The target is L-threonylcarbamoyladenylate synthase from unclassified Bdellovibrionales, possibly a single domain of it.

Target sequence: MSYENIYIYPTDTVWGIGASIYLKEAQVQIAQIKKTSADKPLSIIFYDLDEVMTSFDLPEFMDKVWLQKFFSLETTLAVDINRAKIQIPPWINHGGPMVAFRCVSNNALKLIMAKVKAPITTTSLNHTASPPLIIKKEAFAFYLKYCKSAQFVEDDQQTLSGHSSTFVKFNDLEKFSIIRKGAISERVERYLGL

Starting nanobody, numbered sequentially: QVQLVETGGGLVQPGGSLRLSCAASGFDIENRAIGWARQVPGKGLEWVSYIDFLGYLYYQDSVKGRFTISRDNAKSTVYLQMNSLKPEDTAVYYCATSEGDPDDDPEIDSWGQGTQVTVSS

Computed backbone of the complex, before any changes:
């Protein structure tokens, strides 16, 4: 079995694993690597804020400056699926009413996006219920052991915080709620007026 | 304080239907995984169906196509419509919730007193 369409990359939080949202088999393979269900909804990661703004119909206050600050705080944002201006394949959200995404600007994701030319899924590099991997040596050992044919993409300039992102829900009444507290969730709360 | 109160259980013949209701208070049901778990004799609690933090609907394979979960956020109420009931569906059904990580499978951390469902001739 070849994992050639699967990418392993560092983020601002932990090491990630993902593939083009348009490749169903790759999402099933990622679930197999992680030893988790393929029926679980997946988050999307972008490199470029301009892609986020063209992919989603966001309120006017969420302009480029606002979004740049928001995503600099190690965040994931979930919005109603009706705000998507791109097609979200059914194997991404499994019929759910919302879609979650991040934006992380680093060299690894820049290279991946140039090759893939599509948004990619993102989840932590680990087996489910195990701690996510933070250190490059450990991420590379995982890669060699479980998914050697995947694309391991380095970025030594990316510092990883070692904590999951702050997971923020923006509902259909345009209200924010924090679903998961990340390392700097208090700063996110202040930024959102919570 | 999290409070979950189940109603709607009872005795029904095979092939029959029941609708369970759960009144929830002390939290926002949109921001937790919430749903129904059952205790089968000799086994622990297992999720039957839940609605996750983002509205995704989970169903245990044995109930897919027969059970439908829903919620009314304004009434803080979660429902389980159970159709085509089988004797093996006999169990105490608990309304249950999880504060867990949205990236992990939810682990039940709170549940109500339960309501008995008996499917028998």
């Amino acid at each position: 079995m070849s994992y050639e369409n699967i990418y392993i990359y560092p983020t601002d939080t932990v090491w990630g694993i993902g593939a083009s949202i348009y490749l169903k088999e790759a999402q099933v393979q990622i679930a197999q690597i992680k030893k988790t269900s393929a029926d679980k909804p997946l988050s999307i990661i972008f490199y470029d804020l301009d892609e986020v703004m063209t992919s989603f119909d966001l309120p006017e206050f969420m302009d480029k400056v606002w979004l740049q600050k928001f995503f600099s705080l190690e965040t994931t944002l979930a919005v109603d699926i009706n705000r998507a201006k791109i097609q979200i394949p059914p194997w991404i959200n499994h019929g759910g009413p919302m879609v979650a995404f991040r934006c992380v600007s680093n060299n690894a994701l820049k290279l991946i996006m140039a090759k893939v030319k599509a948004p990619i899924t993102t989840t932590s590099l680990n087996h489910t219920a195990s701690p996510p991997l933070i250190i490059k040596k450990e991420a590379f050992a995982f890669y060699l052991k479980y998914c050697k044919s995947a694309q391991f993409v380095e970025d030594d300039q990316q510092t990883l915080s070692g904590h999951s992102s702050t997971f923020v829900k923006f509902n259909d009444l345009e209200k924010f709620s924090i679903i998961r507290k990340g390392a700097i969730s208090e700063r996110v709360e202040r930024y959102l007026g919570l | 304080q999290v409070q979950l109160v189940e109603t709607g259980g009872g005795l029904v013949q095979p092939g029959g239907s029941l609708r369970l209701s759960c009144a929830a208070s002390g939290f926002d049901i949109e921001n937790r995984a919430i749903g129904w778990a059952r205790q089968v004799p000799g086994k622990g609690l297992e999720w039957v169906s839940y609605i996750d933090f983002l509205g995704y609907l989970y169903y245990q394979d044995s109930v897919k196509g027969r059970f439908t979960i829903s919620r009314d956020n304004a009434k803080s109420t979660v429902y389980l419509q159970m159709n085509s009931l089988k004797p093996e569906d006999t169990a105490v059904y608990y309304c249950a919730t999880s504060e867990g990580d949205p990236d992990d499978d939810p682990e039940i951390d709170s549940w109500g007193q339960g309501t008995q469902v008996t499917v028998s001739s």

All structures and outcomes here are computed, with each edit's effect inferred from a modelled interface rather than measured.

## Round 1

Binder E30 hydrogen-bonds through backbone to target K169, L54 rests against target A78, M98 and F167, and Y56 meets target D39, P41 and H94. Would E30L/L54V/Y56N be expected to raise or lower binding?

Prediction: Lower it sharply, most likely. No reliable pose emerges. Shortening positions 54 and 56 may sacrifice nonpolar contact. The starting design remains the parent, the best so far.

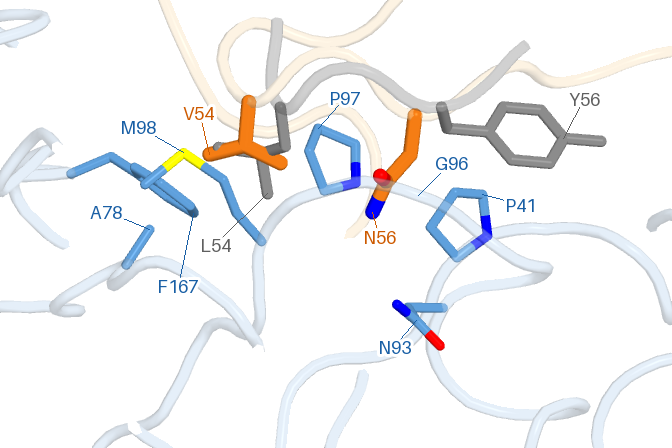
Y56N and L54V near target P41, M98 and F167, with old side chains gray, new ones orange and target residues blue. Dashes in these pictures mark polar contacts in a single prediction; the discussion ignores those that don't recur across predictions.

## Round 2

Binder N31 touches target S177 and I179, P102 lies against target F167, I179 and R180, and D104 makes a backbone hydrogen bond with target K40. Is N31R/P102E/D104G likely to make the binder stickier?

Prediction: No, likely far less sticky. The complex is too uncertain to read. Replacing proline and adding glycine could loosen CDR3.

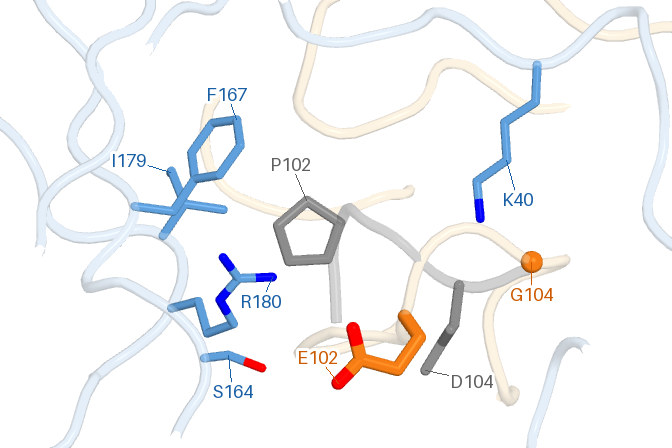
P102E and D104G, laid onto the parent's pose, near target K40, F167 and R180.

## Round 3

Binder F53, like N31, touches target I179, and its backbone bonds to target K169; D105 grazes target T36 and K40. What is the effect of N31E/F53M/D105L on binding?

Prediction: Negative. M53 preserves the phenylalanine's contacts and L105 stays peripheral, but E31 lets go of the target, a plausible source of the loss.

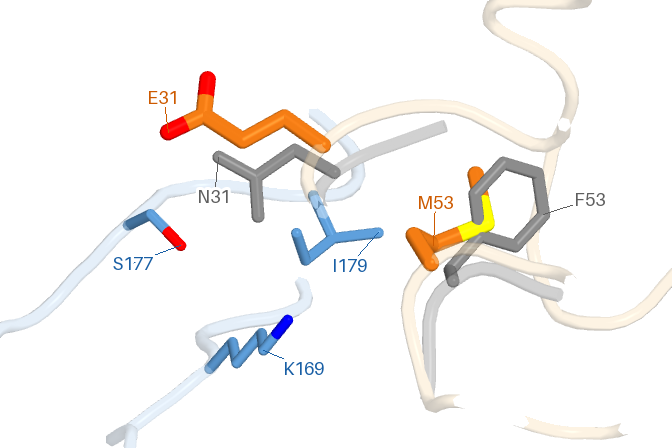
F53M and N31E beside target K169, S177 and I179.

## Round 4

Binder Y56 hydrogen-bonds to the backbone of target D39, N31 bonds to target S177, and D105 is marginal. What happens to binding with N31D/Y56R/D105N?

Prediction: It probably deteriorates badly. With no dependable placement of the binder, contacts cannot explain why.

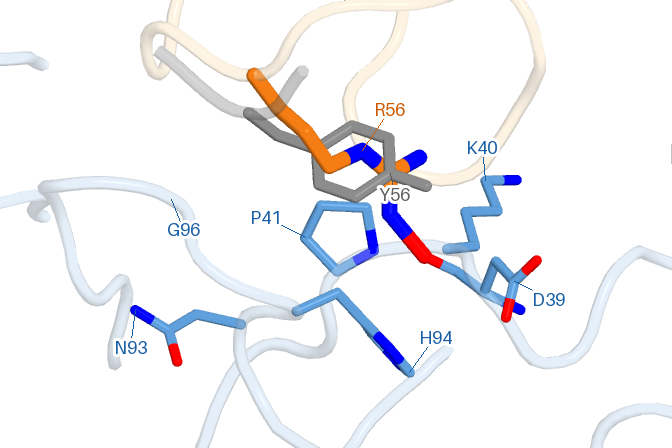
Y56R near target D39, P41 and H94.

## Round 5

Binder G55 brushes target G96 and P97, Y56 covers target P41, and D103 forms a salt bridge with target R180. Should G55L/Y56N/D103L raise or lower binding?

Prediction: Lower it greatly, most likely. The docking is unresolved. Leucine cannot pair with arginine, so the missing salt bridge is one suspect.

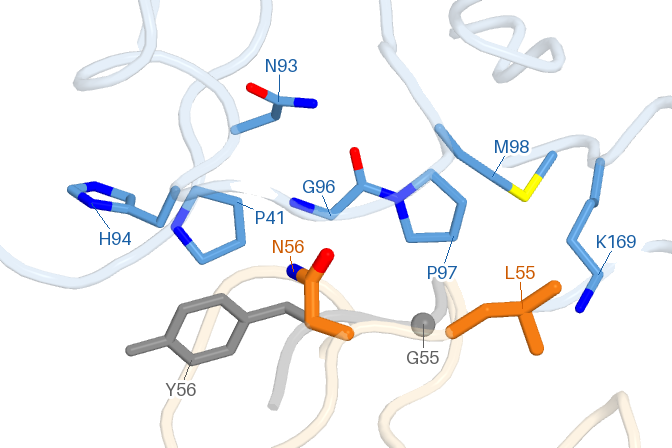
Y56N and G55L near target P41, G96 and P97.

## Round 6

Binder N31 contacts target S177 and I179, L54 sits on the hydrophobic patch around target M98, and Y56 leans on target P41. Is N31G/L54Y/Y56H likely to give a stickier binder?

Prediction: No, likely much less sticky. No trustworthy complex forms. Tyrosine may be too bulky at 54, though the other edits could contribute.

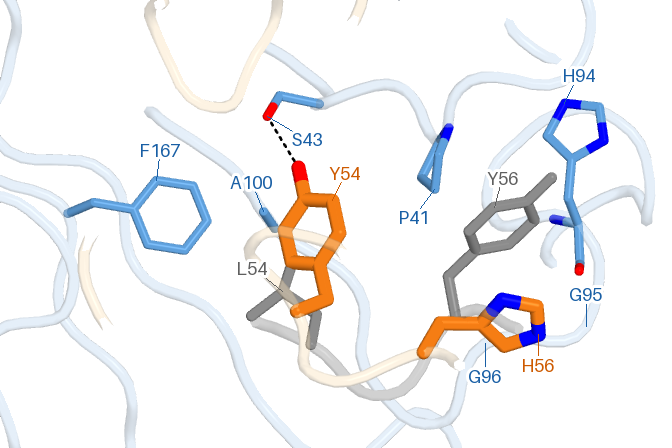
L54Y and Y56H near target P41, H94 and F167.

## Round 7

Binder D28 has no lasting target contact, whereas P102 nestles against target F167, I179 and R180. How does D28N/P102L affect binding?

Prediction: Negative. N28 remains uninvolved, and L102 retains only target F167. Despite a new salt bridge from binder D105 to target K40, proline's compact ring seems the better fit.

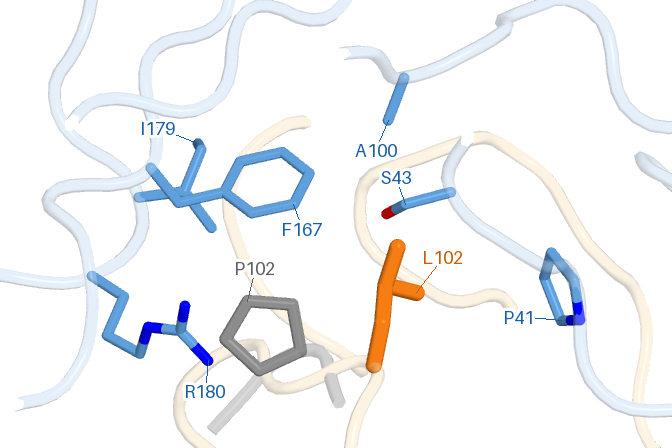
P102L beside target F167, I179 and R180.

## Round 8

Binder N31 and P102 both touch target I179, and G55 skims target P97. What becomes of binding with N31F/G55T/P102L?

Prediction: It probably deteriorates severely. The binder finds no convincing position. The drop exceeds round 7's, hinting that added bulk at 31 or 55 compounds the loss of proline.

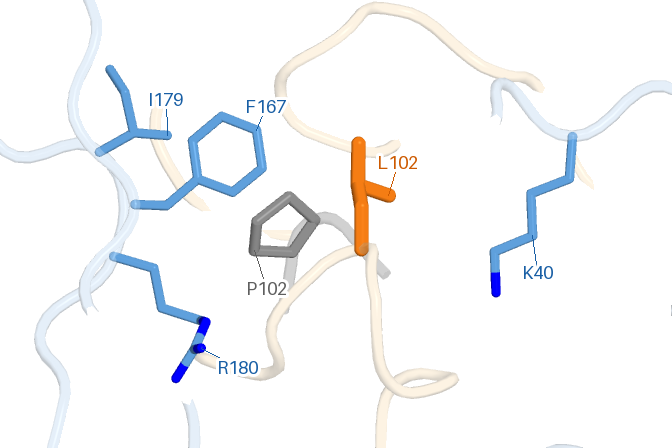
P102L near target K40, F167 and R180.

## Round 9

Binder G55 only skims the target, Y56 meets target D39, P41 and H94, and G100 makes no stable contact. Would G55D/Y56K/G100P be expected to raise or lower binding?

Prediction: Raise it, most likely. D55 settles against target P97, K56 forms a salt bridge with target D39, and P100 reaches target I179, perhaps also stiffening CDR3. Together these apparently outweigh the salt bridge lost between binder D101 and target R180. This becomes the parent.

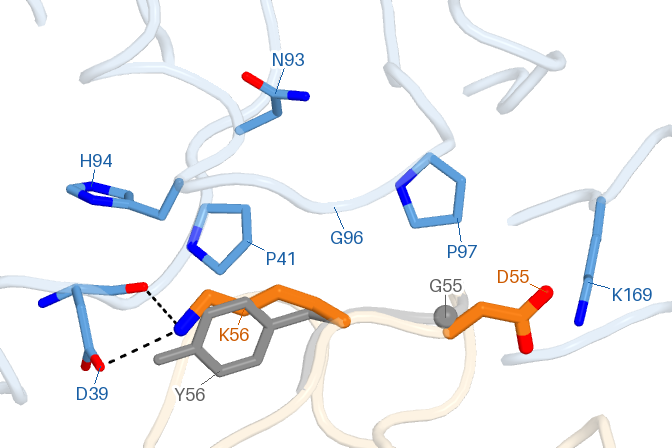
Y56K and G55D beside target D39, P41 and P97.

## Round 10

Binder F53 touches target F167, K169 and I179, while L54 contacts target A78, M98, F167 and K169. Is F53Y/L54I likely to make the binder stickier?

Prediction: No, likely far less sticky. Y53 keeps the ring's contacts, but I54 touches only target P41 and M98, and CDR3 loses hydrogen bonds to target S124 and A129. Branching next to the backbone may fit poorly at 54.

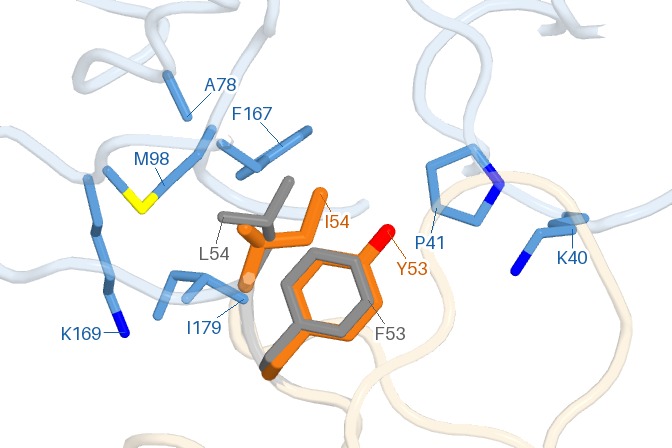
L54I and F53Y near target M98, F167 and I179.

## Round 11

Binder L54 occupies the hydrophobic patch, and D101 shares a backbone hydrogen bond with target K40. What is the effect of L54V/D101N on binding?

Prediction: Strongly negative. The pose is unreliable. Valine branches like isoleucine, fitting the previous inference, but removing an acid near a basic surface could also hurt.

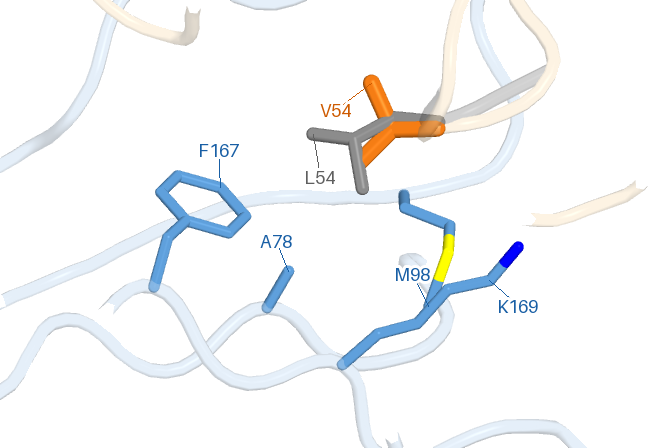
L54V near target A78, M98 and F167.

## Round 12

Binder K56 pairs with target D39, Y58 rests against that same aspartate, and P100 touches target I179. What happens to binding with K56H/Y58E/P100L?

Prediction: It probably deteriorates markedly. L100 still reaches target I179, but H56 trades the salt bridge for a hydrogen bond, and E58 brings negative charge close to target D39. Repulsion plausibly contributes.

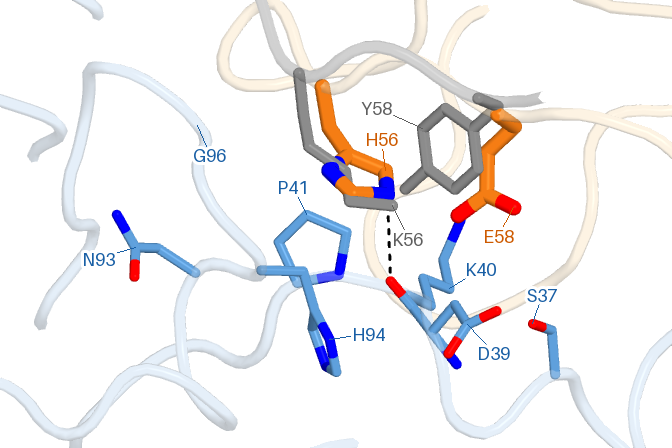
K56H and Y58E around target D39, P41 and H94.

## Round 13

Binder L54 contacts target M98 and F167, D55 touches target P97, and D103 bonds to target T123, S124 and R180. Should L54T/D55N/D103R raise or lower binding?

Prediction: Lower it substantially, most likely. No credible arrangement appears. R103 could repel target R180, and threonine repeats the branching at 54.

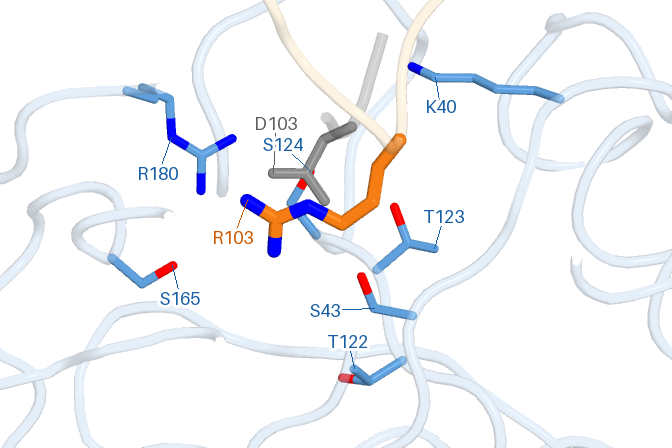
D103R near target T123, S124 and R180.

## Round 14

Binder N31 bonds to target S177, K56 bridges to target D39, and P100 lies against target I179. Is N31D/K56Y/P100A likely to give a stickier binder?

Prediction: No, likely much less sticky. D31 gains a salt bridge with target K169 and A100 keeps target I179, but binder positions 56 and 58 both lose target D39, and binder D104 loses its bridge to target K34. Those losses, or a more flexible CDR3, may be responsible.

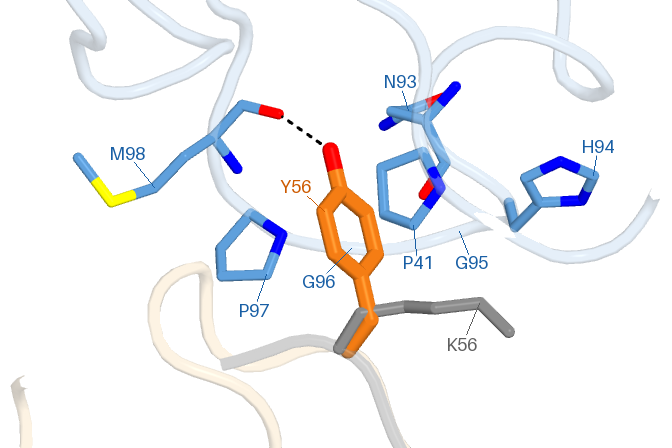
K56Y beside target P41, H94 and G96.

## Round 15

Binder K56 and Y58 both engage target D39, while E107 just brushes target A129. How does K56Y/Y58W/E107K affect binding?

Prediction: Positive. Y56 hydrogen-bonds to the backbone of target D39, while W58 adds a hydrogen bond and binder K64 a salt bridge to the same residue. K107 makes no lasting contact. K56Y also appeared in round 14, so its companions seem decisive, perhaps by keeping that aspartate engaged. This is the new parent.

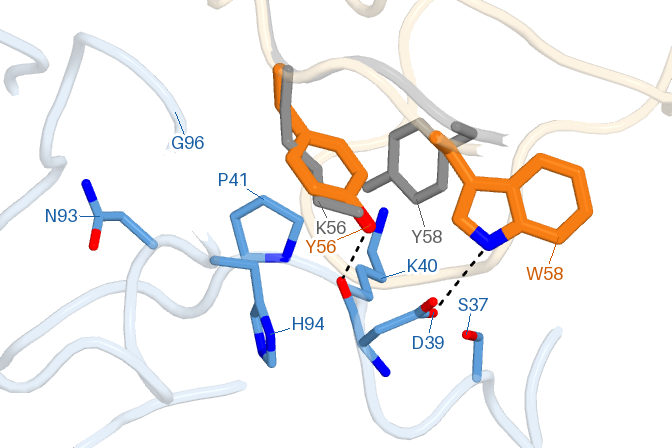
K56Y and Y58W around target D39, K40 and P41.

## Round 16

Binder L54 sits against target A78, M98, F167 and K169; D104 bridges to target K34 and contacts target K40, T128 and A129. What happens to binding with L54N/D104N?

Prediction: It probably improves. The pose shifts, giving up backbone hydrogen bonds to target K169 and D39. N54 bonds to the backbone of target M98, while binder F53 takes up hydrophobic contact with target A78 and M98. N104 hydrogen-bonds to target K34, S124 and N126. Amides both donate and accept hydrogen bonds, which may suit these sites. Both edits carry forward.

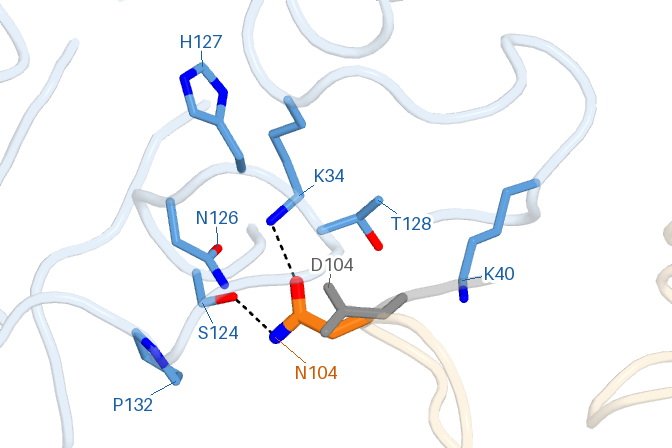
D104N among target K34, S124, N126 and T128.

## Round 17

Binder N54 touches target P41, G96 and M98, and D103 bonds to target T123 and R180. Would N54W/D103S be expected to raise or lower binding?

Prediction: Lower it sharply, most likely. S103 keeps target T123 but forfeits the salt bridge. W54 reaches target A100 and F167, yet loses the backbone hydrogen bond and may crowd binder F53, which leaves target A78 and M98.

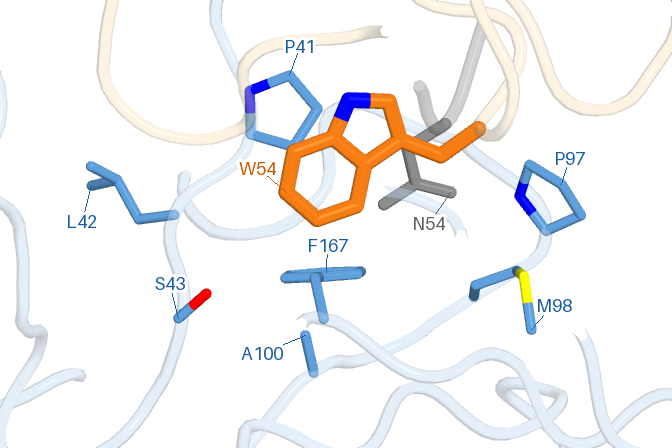
N54W near target P41, M98, A100 and F167.

## Round 18

Binder Y56 spreads across target S37, D39, K40 and P41, and D103 links target T123 and R180. Is Y56T/D103E likely to make the binder stickier?

Prediction: No, likely far less sticky. T56 retains only target P41. E103 keeps the salt bridge but loses the hydrogen bond to target T123, and binder F53 again leaves target A78 and M98. Both ring coverage and acid length may matter.

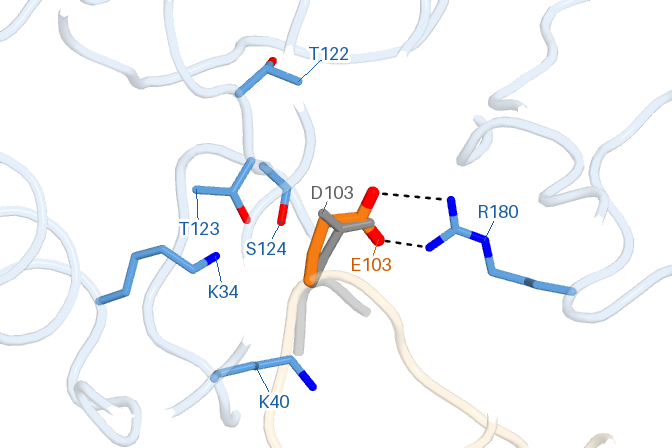
D103E beside target T123, S124 and R180.

## The resulting design

The best design comes from round 16 and carries L54N/G55D/Y58W/G100P/D104N/E107K, with tyrosine restored at 56. Its interface is modelled confidently, and it is predicted to bind far better than the start.

Final sequence: QVQLVETGGGLVQPGGSLRLSCAASGFDIENRAIGWARQVPGKGLEWVSYIDFNDYLWYQDSVKGRFTISRDNAKSTVYLQMNSLKPEDTAVYYCATSEPDPDNDPKIDSWGQGTQVTVSS

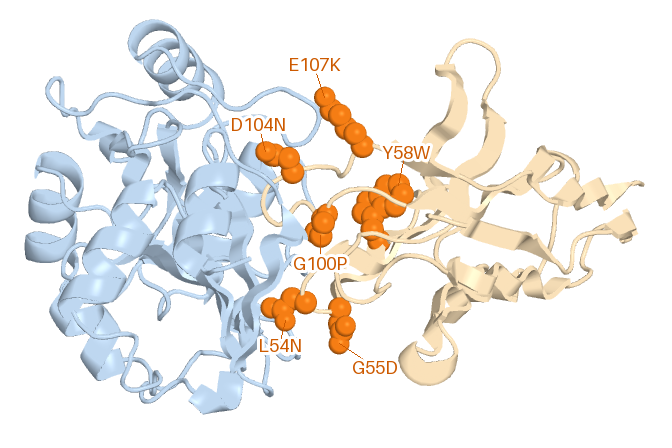
The final complex, target pale blue and binder pale orange, with side chains that differ from the start as orange spheres.

## What the target favors

Every round combines edits, so individual preferences are inferences. In CDR2, the predictions favor F53 on the hydrophobic surface of target A78, M98, F167 and I179, a small amide at 54 bonding to the target backbone, and D55 against target P97. Position 56 suits tyrosine or lysine reaching target D39 and P41, with an aromatic neighbor at 58. In CDR1, N31 suits the edge near target K169 and I179.

In CDR3, they favor prolines at 100 and 102 against target I179 and F167 respectively, aspartates at 101 and 103 paired with target R180, and N104 hydrogen-bonding among target K34, S124 and N126. Binder D105 adds hydrogen bonds to target T128.

The predictions argue against aromatics or branching next to the backbone at 54, short side chains at 56, an acid at 58, and replacing P102 or D103, even with an acid only slightly longer than aspartate.